Scientist: The target is a cupin type-2 domain-containing protein.

Target sequence: MYTRKLIAAVALAGLSLTAVSHNLFAEEPAATRETITPAFAEAIANVPGKKMTALIVEYAPGGKSPAHRHGQAFVVGYVLSGAIRSQVNNGEEKVFHAGEHWTENPGVHHTESENASATEPAKLLAIFVADSKDKQLVTFDSQ

Starting minibinder: NFRDFFFQLLFVLIDMRSLGATPEIKADLLEILEEGRRELEGKSEAERRAVVAQARRIVASVYGGDPSNAPLYREVDALIIKELSQ

Computed backbone of the complex, before any changes:
């Protein structure tokens, strides 16, 4: 039996890529999807006007995020478990393992973020530092 | 694009939980819901129900694990139903 939080996290992952009858968009097996869980937000006490927001992103084996931008946020991707393949702008595609991190400066395009394994899940902590009024921490390329 | 709407919703709800349900953050939530409602114009009833269901799952994801959030959970859940089911 799944915990209430696990069920909710699976439902959120369905948002990105799922169809109406089973998910909001195209139907996707859990193995090819990301699950996004809220973690926290904090006003940064010694940097007025800025906040820190955090999400947990889990990828089933082969899972990936669509290409996206973070606008004016500064982002840290920190691998909690497994291995994440990440590419920012024209930078080198690189695999990060548990305990490793990358950063995304304001204005960059996060072009690849995916589980590097076909057999094991992966999990990362995404940390956003942005203006407290910023409502656009993630925007997607599609249209 | 509903994906952008869902992330905007997720982030504002996290803010309301962690930074407080201030008048300013509530106004941001209402603006986001209005944009989502406009994006739903012309969509089928099935699509509308699916978007509402997903928005409610996001609310549950942010608020549903902690009983201390129950009043805020109920308020936000009702607001989502009201604003997006028109």
């Amino acid at each position: 039996m799944y915990t209430r939080k696990l069920i909710a996290a699976v439902a959120l992952a369905g948002l990105s890529l799922t169809a109406v009858s089973h998910n909001l968009f195209a139907e996707e097996p859990a193995a090819t999807r990301e699950t996004i869980t809220p973690a926290f937000a904090e006003a940064i006490a010694n940097v007025p006007g800025k906040k820190m927001t955090a999400l947990i992103v889990e990828y089933a084996p082969g899972g990936k995020s669509p290409a996206h931008r973070h606008g004016q946020a500064f982002v840290v991707g920190y691998v909690l478990s497994g291995a994440i393949r990440s590419q920012v702008n024209n930078g080198e595609e690189k695999v990060f393992h548990a305990g490793e991190h990358w950063t995304e400066n304001p204005g960059v395009h996060h072009t690849e973020s995916e589980n590097a394994s076909a057999t094991e899940p992966a999990k990362l902590l995404a940390i956003f530092v942005a203006d407290s009024k910023d409502k656009q921490l993630v925007t997607f390329d599609s249209q | 694009n509903f994906r952008d709407f869902f992330f905007q919703l997720l982030f504002v709800l996290i803010d309301m939980r962690s930074l407080g349900a201030t008048p300013e953050i509530k106004a941001d939530l209402l603006e986001i819901l209005e944009e989502g409602r406009r994006e739903l114009e012309g969509k089928s009833e099935a699509e509308r129900r699916a978007v509402v269901a997903q928005a409610r799952r996001i609310v549950a994801s942010v608020y549903g694990g902690d009983p201390s959030n129950a009043p805020l959970y109920r308020e936000v859940d009702a607001l989502i139903i009201k604003e997006l089911s028109q």

All structures and binding outcomes here are predicted, not measured.

Should the binder mutation A50→E be avoided?

Colleague: Not necessarily; it's predicted to be neutral. The binder sits a little differently, but neither side chain at this helix 3 position keeps hold of the target. We retain the starting design.

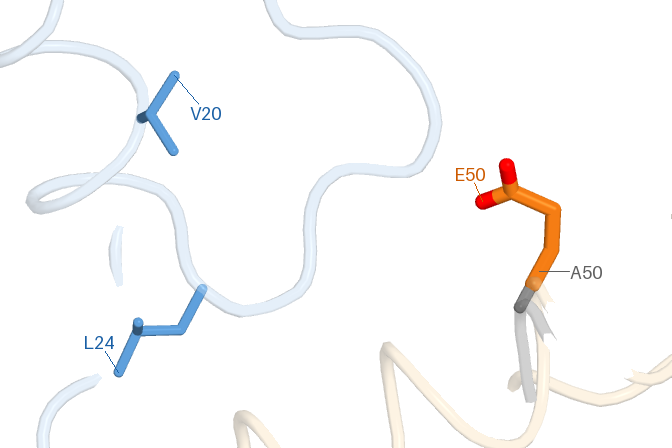
A50→E near target V20 and L24, with the old side chain gray, the new one orange and target residues blue. These views use one predicted model apiece and draw its polar contacts as dashes; only those that persist from model to model count as bonds in the text.

Scientist: Does E31→D make it a weaker binder?

Colleague: No, predicted binding is about unchanged. The shorter acid in helix 2 loses the salt bridge to target K135, and binder Q54 leaves target L24. Both contacts seem dispensable here. E31 stays.

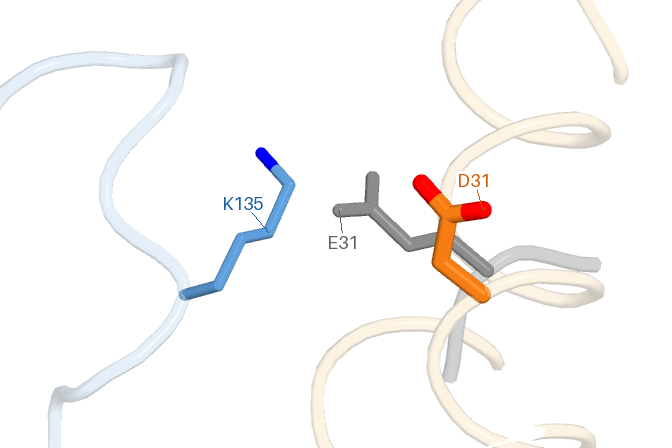
E31→D with target K135.

Scientist: Tighter or looser binding after D4→N?

Colleague: Tighter, in the prediction. Binder D4, in helix 1, hydrogen-bonds to the backbone of target F140. Asparagine keeps that bond and also rests against target T139 and F140, perhaps because a neutral amide is easier to bury than a charge. This becomes the running best.

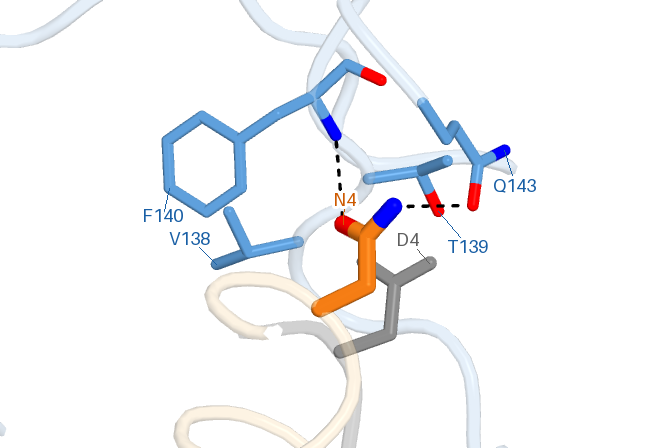
D4→N beside target V138, T139, F140 and Q143.

Scientist: Does F6→W + F11→M + Q54→Y tend to improve or spoil binding?

Colleague: It's predicted to spoil it badly. Binder F11, in helix 1, nestles among target T53, L55, F128, L137 and V138; methionine misses V138. Binder W6 loses target F25, and binder Y54 gives up both contact and a backbone hydrogen bond with target L24. The binder also moves, and no single mutation can be blamed.

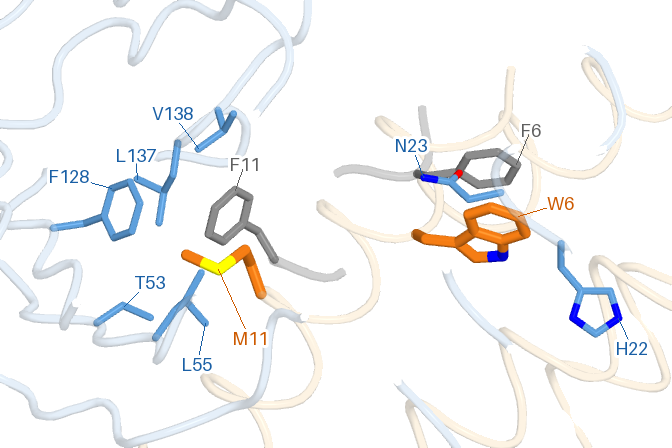
F11→M and F6→W, with target residues including T53, L55 and F128.

Scientist: Should R3→F + F6→Y + Q54→D be avoided?

Colleague: Yes, predicted binding drops. Binder R3, early in helix 1, forms salt bridges with target E28 and E34 and touches P66 and F140. Phenylalanine, having no charge, keeps only F140. Binder positions 6 and 54 also lose target F25 and L24, so the cost may be shared.

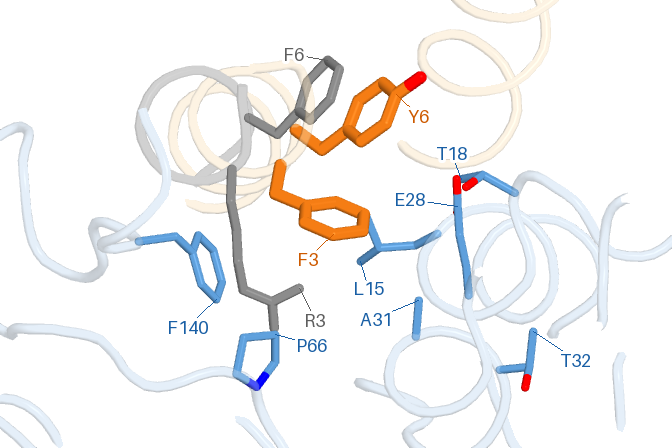
R3→F and F6→Y, with target residues including E28, P66 and F140.

Scientist: Does R17→Y weaken binding?

Colleague: Yes, it's predicted to be far weaker. Binder R17, in helix 1, hydrogen-bonds to the backbone of target A39, while the tyrosine variant can't be placed reliably on the target. A stiff ring plausibly can't replace arginine's long, flexible reach.

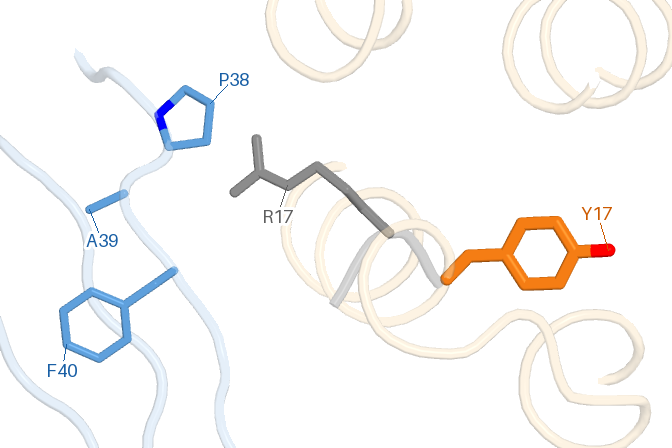
R17→Y laid onto the earlier design's pose, by target P38, A39 and F40.

Scientist: Tighter or looser after G65→P?

Colleague: Neither, really, as modelled. This binder loop position has no lasting target contact with either residue, though binder Q54 slips off target L24. The running best stands.

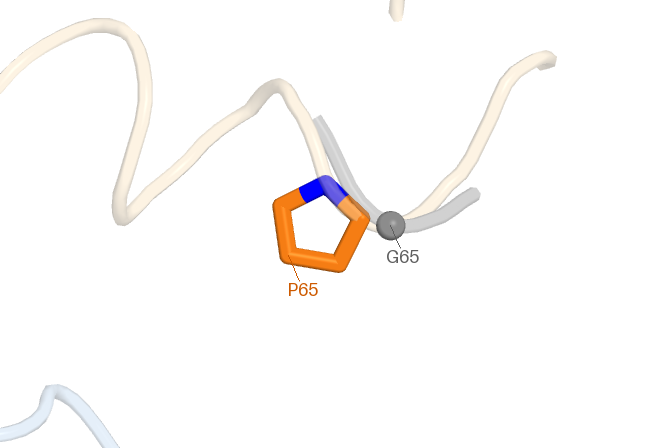
G65→P, with no target residue close enough to draw.

Scientist: Could you tell me whether F11→L improves or spoils binding?

Colleague: It's expected to spoil it severely. Leucine keeps target L55 and L137 but loses T53, F128 and V138. Binder F7 picks up target L55 as binder L10 lets go of it. Hydrophobicity alone apparently doesn't reproduce the ring's fit in this pose.

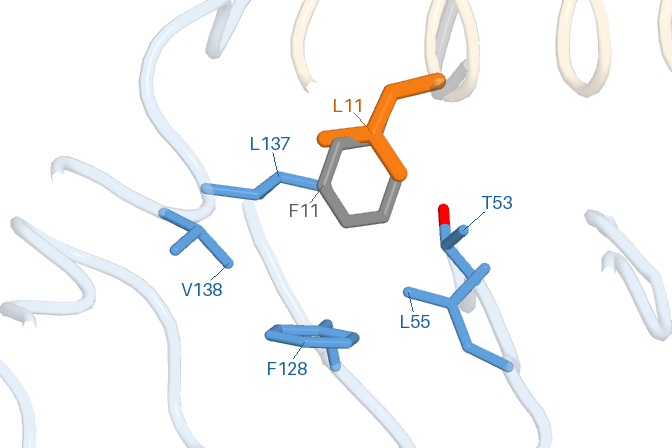
F11→L among target T53, L55, F128, L137 and V138.

Scientist: Should F11→W be avoided?

Colleague: Yes, predicted binding falls steeply. No trustworthy arrangement of the complex emerges, so the new contacts are unknown. The larger ring may not fit where phenylalanine meets target T53, L55 and F128.

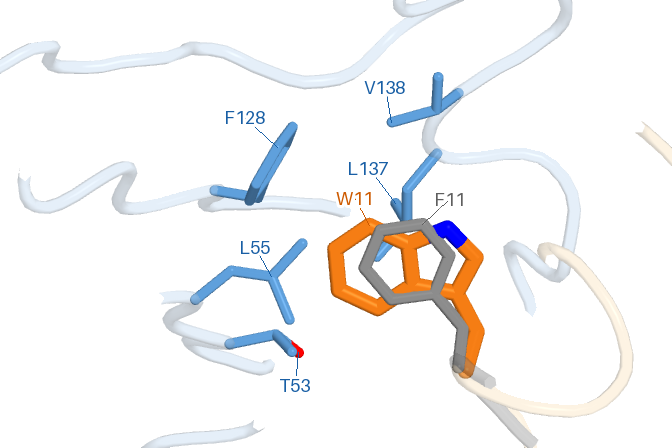
F11→W with target T53, L55, F128, L137 and V138.

Scientist: Does S61→K make the binder weaker?

Colleague: No, computed binding is much the same. Serine and lysine both lie against target L24 from helix 3, and the added charge finds no partner. S61 stays.

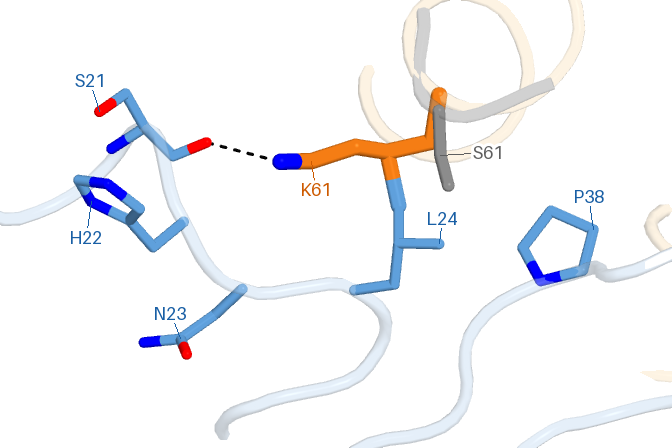
S61→K near target residues including L24 and P38.

Scientist: Tighter or looser after F7→V + D15→Y + E24→D?

Colleague: Much looser, by prediction. Binder F7, in helix 1, spans target F25, I36, V138 and F140; the smaller valine reaches only V138 and F140. Binder Y15 touches target K51 and T53 but can't form aspartate's salt bridge to K51. Binder position 24 stays clear of the target, and the binder repositions. Lost packing and lost charge pairing are both plausible causes.

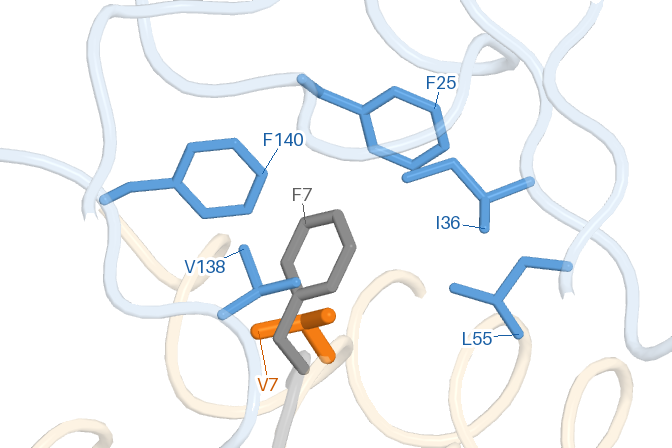
F7→V with target F25, I36, L55, V138 and F140.

Scientist: Does F6→L + F11→V + R57→Q tend to help or harm binding?

Colleague: It seems to do neither in the prediction. Binder V11 touches only target K135 and L137, and binder L6 loses target F25. Binder position 57, in helix 3, goes from grazing target L24 to contacting V20. The binder resettles, with its F7, Q8 and V12 meeting target L55, Q136 and K135 respectively, while salt bridges to target E34 and K135 disappear. The new packing may compensate, so F11 isn't indispensable in every setting. We keep the running best.

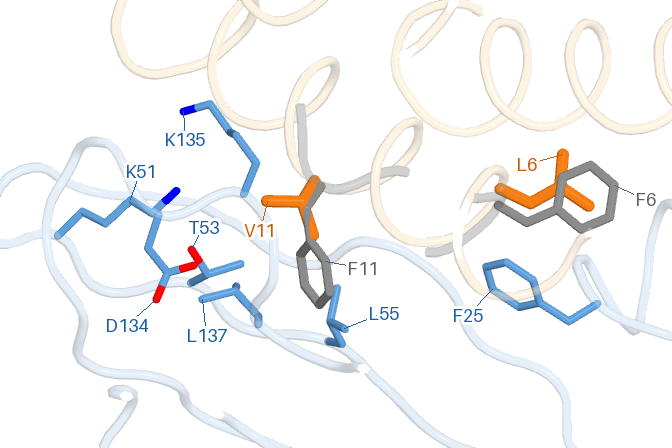
F11→V and F6→L, with target residues including F25, K135 and L137.

Scientist: Should Q54→N be avoided?

Colleague: Not necessarily; it's modelled as neutral. The shorter amide in helix 3 loses its contact and backbone hydrogen bond with target L24, merely brushing target L12, A13 and S16. That bond appears to matter little. Q54 stays.

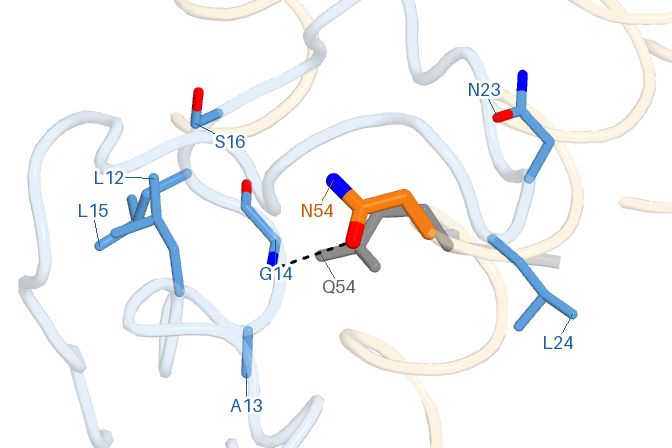
Q54→N near target residues including L12, A13, S16 and L24.

Scientist: Does N4→S + F6→Y + D15→P weaken binding?

Colleague: Yes, predicted binding is weaker. Binder S4 only skims target F140, without the backbone hydrogen bond, and binder Y6 loses target F25. Binder P15 touches target A41 and K51 but forfeits the salt bridge, and proline may strain helix 1. These effects can't be separated.

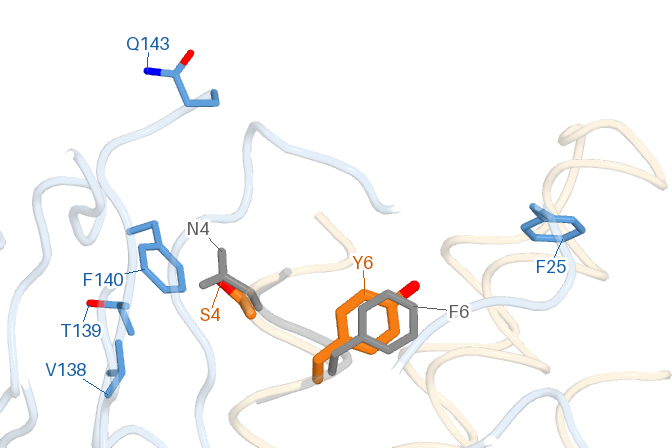
N4→S and F6→Y, with target residues including F25, T139 and F140.

Scientist: Tighter or looser after S18→D?

Colleague: Much tighter, as predicted. In the running best, binder S18 in helix 1 simply lies against target A41. Aspartate also hydrogen-bonds to that residue's backbone, while the binder shifts and its L19 leaves target A43. A carboxylate is a good partner for a strand's exposed amide, though serine made a bond to A41 in the starting design, so the bond may not explain everything. This is the new running best.

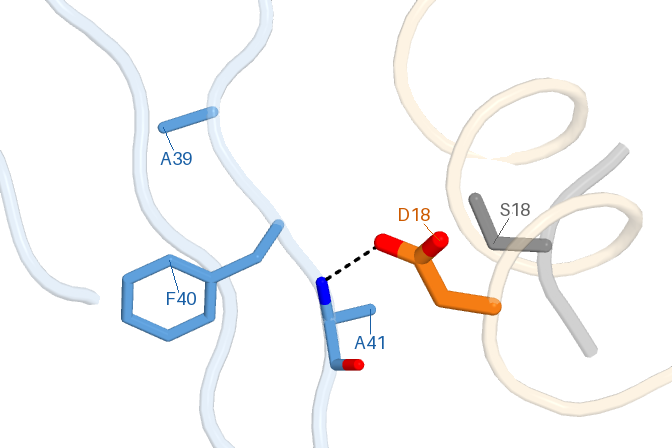
S18→D beside target A39, F40 and A41.

Scientist: Would F6→D + Q8→K + G65→P improve or spoil binding?

Colleague: Neither, it seems from the prediction. Binder F6 now touches target L15, a contact aspartate drops. Binder position 8, in helix 1, goes from grazing target K135 and Q136 to leaning on Q136, and binder P65 stays out of contact. None is carried forward.

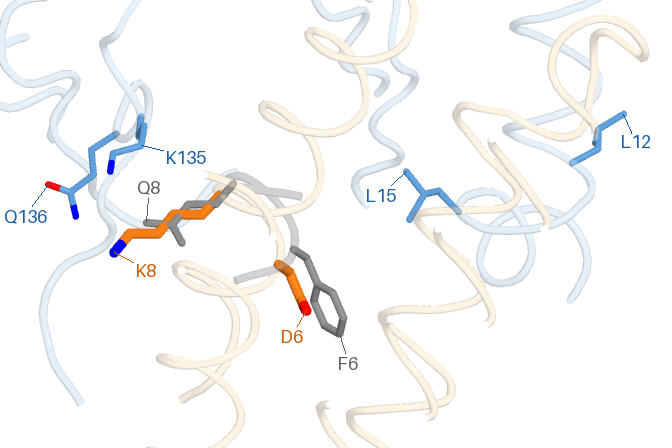
Q8→K and F6→D with target L12, L15, K135 and Q136.

Scientist: Should G65→P alone be avoided on this running best?

Colleague: Not necessarily; it's again predicted to be neutral. The binder's placement changes, but the loop residue has no stable target partner before or after. We keep glycine.

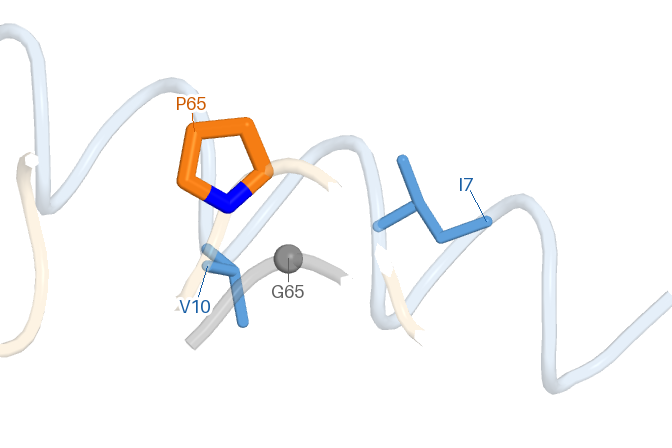
G65→P with target I7 and V10.

Scientist: Does F6→N + I25→R + G65→P give a weaker binder?

Colleague: No, a stronger one is predicted. Binder position 6 trades target L15 for F25. Binder R25, in helix 2, and P65 make glancing new contacts with target S132 and L17 respectively. As the binder moves, its L19 gains target A43 and K51, which may help. Proline alone was neutral, but no mutation can be singled out for credit. All three enter the running best.

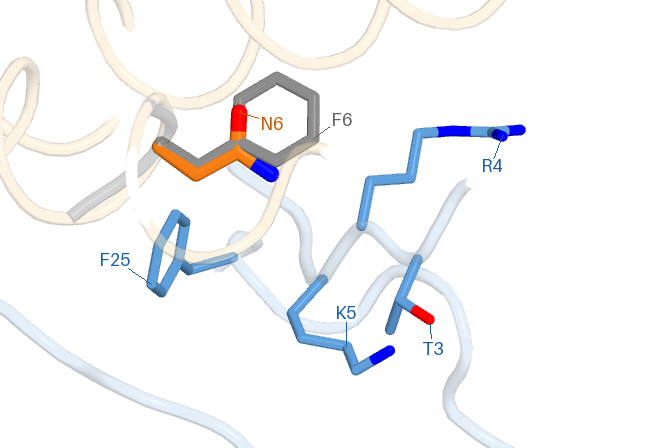
F6→N near target T3, R4, K5 and F25, with the old binder laid onto the new pose.

Scientist: Tighter or looser after Q54→E?

Colleague: Neither, really, in the model. Binder Q54 by now only brushes target L24, F25 and E27. Glutamate loses those light contacts and the binder shifts, at no clear cost. Q54 stays.

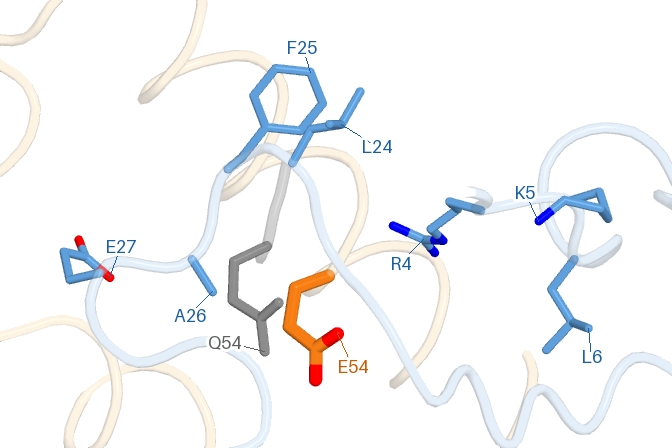
Q54→E near target residues including L24, F25 and E27.

Scientist: Which design comes out best overall?

Colleague: The one carrying D4→N + F6→N + S18→D + I25→R + G65→P. It's predicted to bind far better than the start, with a confidently modelled interface.

Final sequence: NFRNFNFQLLFVLIDMRDLGATPERKADLLEILEEGRRELEGKSEAERRAVVAQARRIVASVYGPDPSNAPLYREVDALIIKELSQ

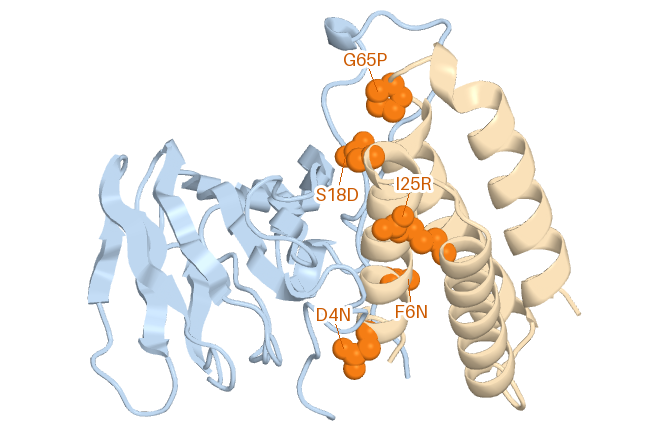
The final complex, with the target pale blue, the binder pale orange and side chains that differ from the start as orange spheres.

Scientist: What does this target want from a binder?

Colleague: The predictions favor a helix 1 that lays a hydrophobic face across the target's strands and the neighboring loop. Binder F7 covers target F25, I36, V138 and F140, and binder F11 covers target T53, L55, F128, L137 and V138. Binder L10, I14 and L19 extend that face along the target strand from P38 to A43.

They also favor side chains that hydrogen-bond to the target's backbone: binder N4 to F140, R17 to A39 and D18 to A41. Complementary charges border the face, with binder R3 pairing with target E34, binder D15 with target K51, and binder D28 and E31 with target K135, though the E31 bridge looks optional.

They argue against leucine or tryptophan at binder position 11 and tyrosine at 17. Shrinking binder N4 or F7, or removing the charge at 3 or 15, looks risky too, although those mutations appear only in combinations. Binder position 6 needs no aromatic ring, and positions 50, 54, 61 and 65 tolerate the single mutations tried with little predicted effect.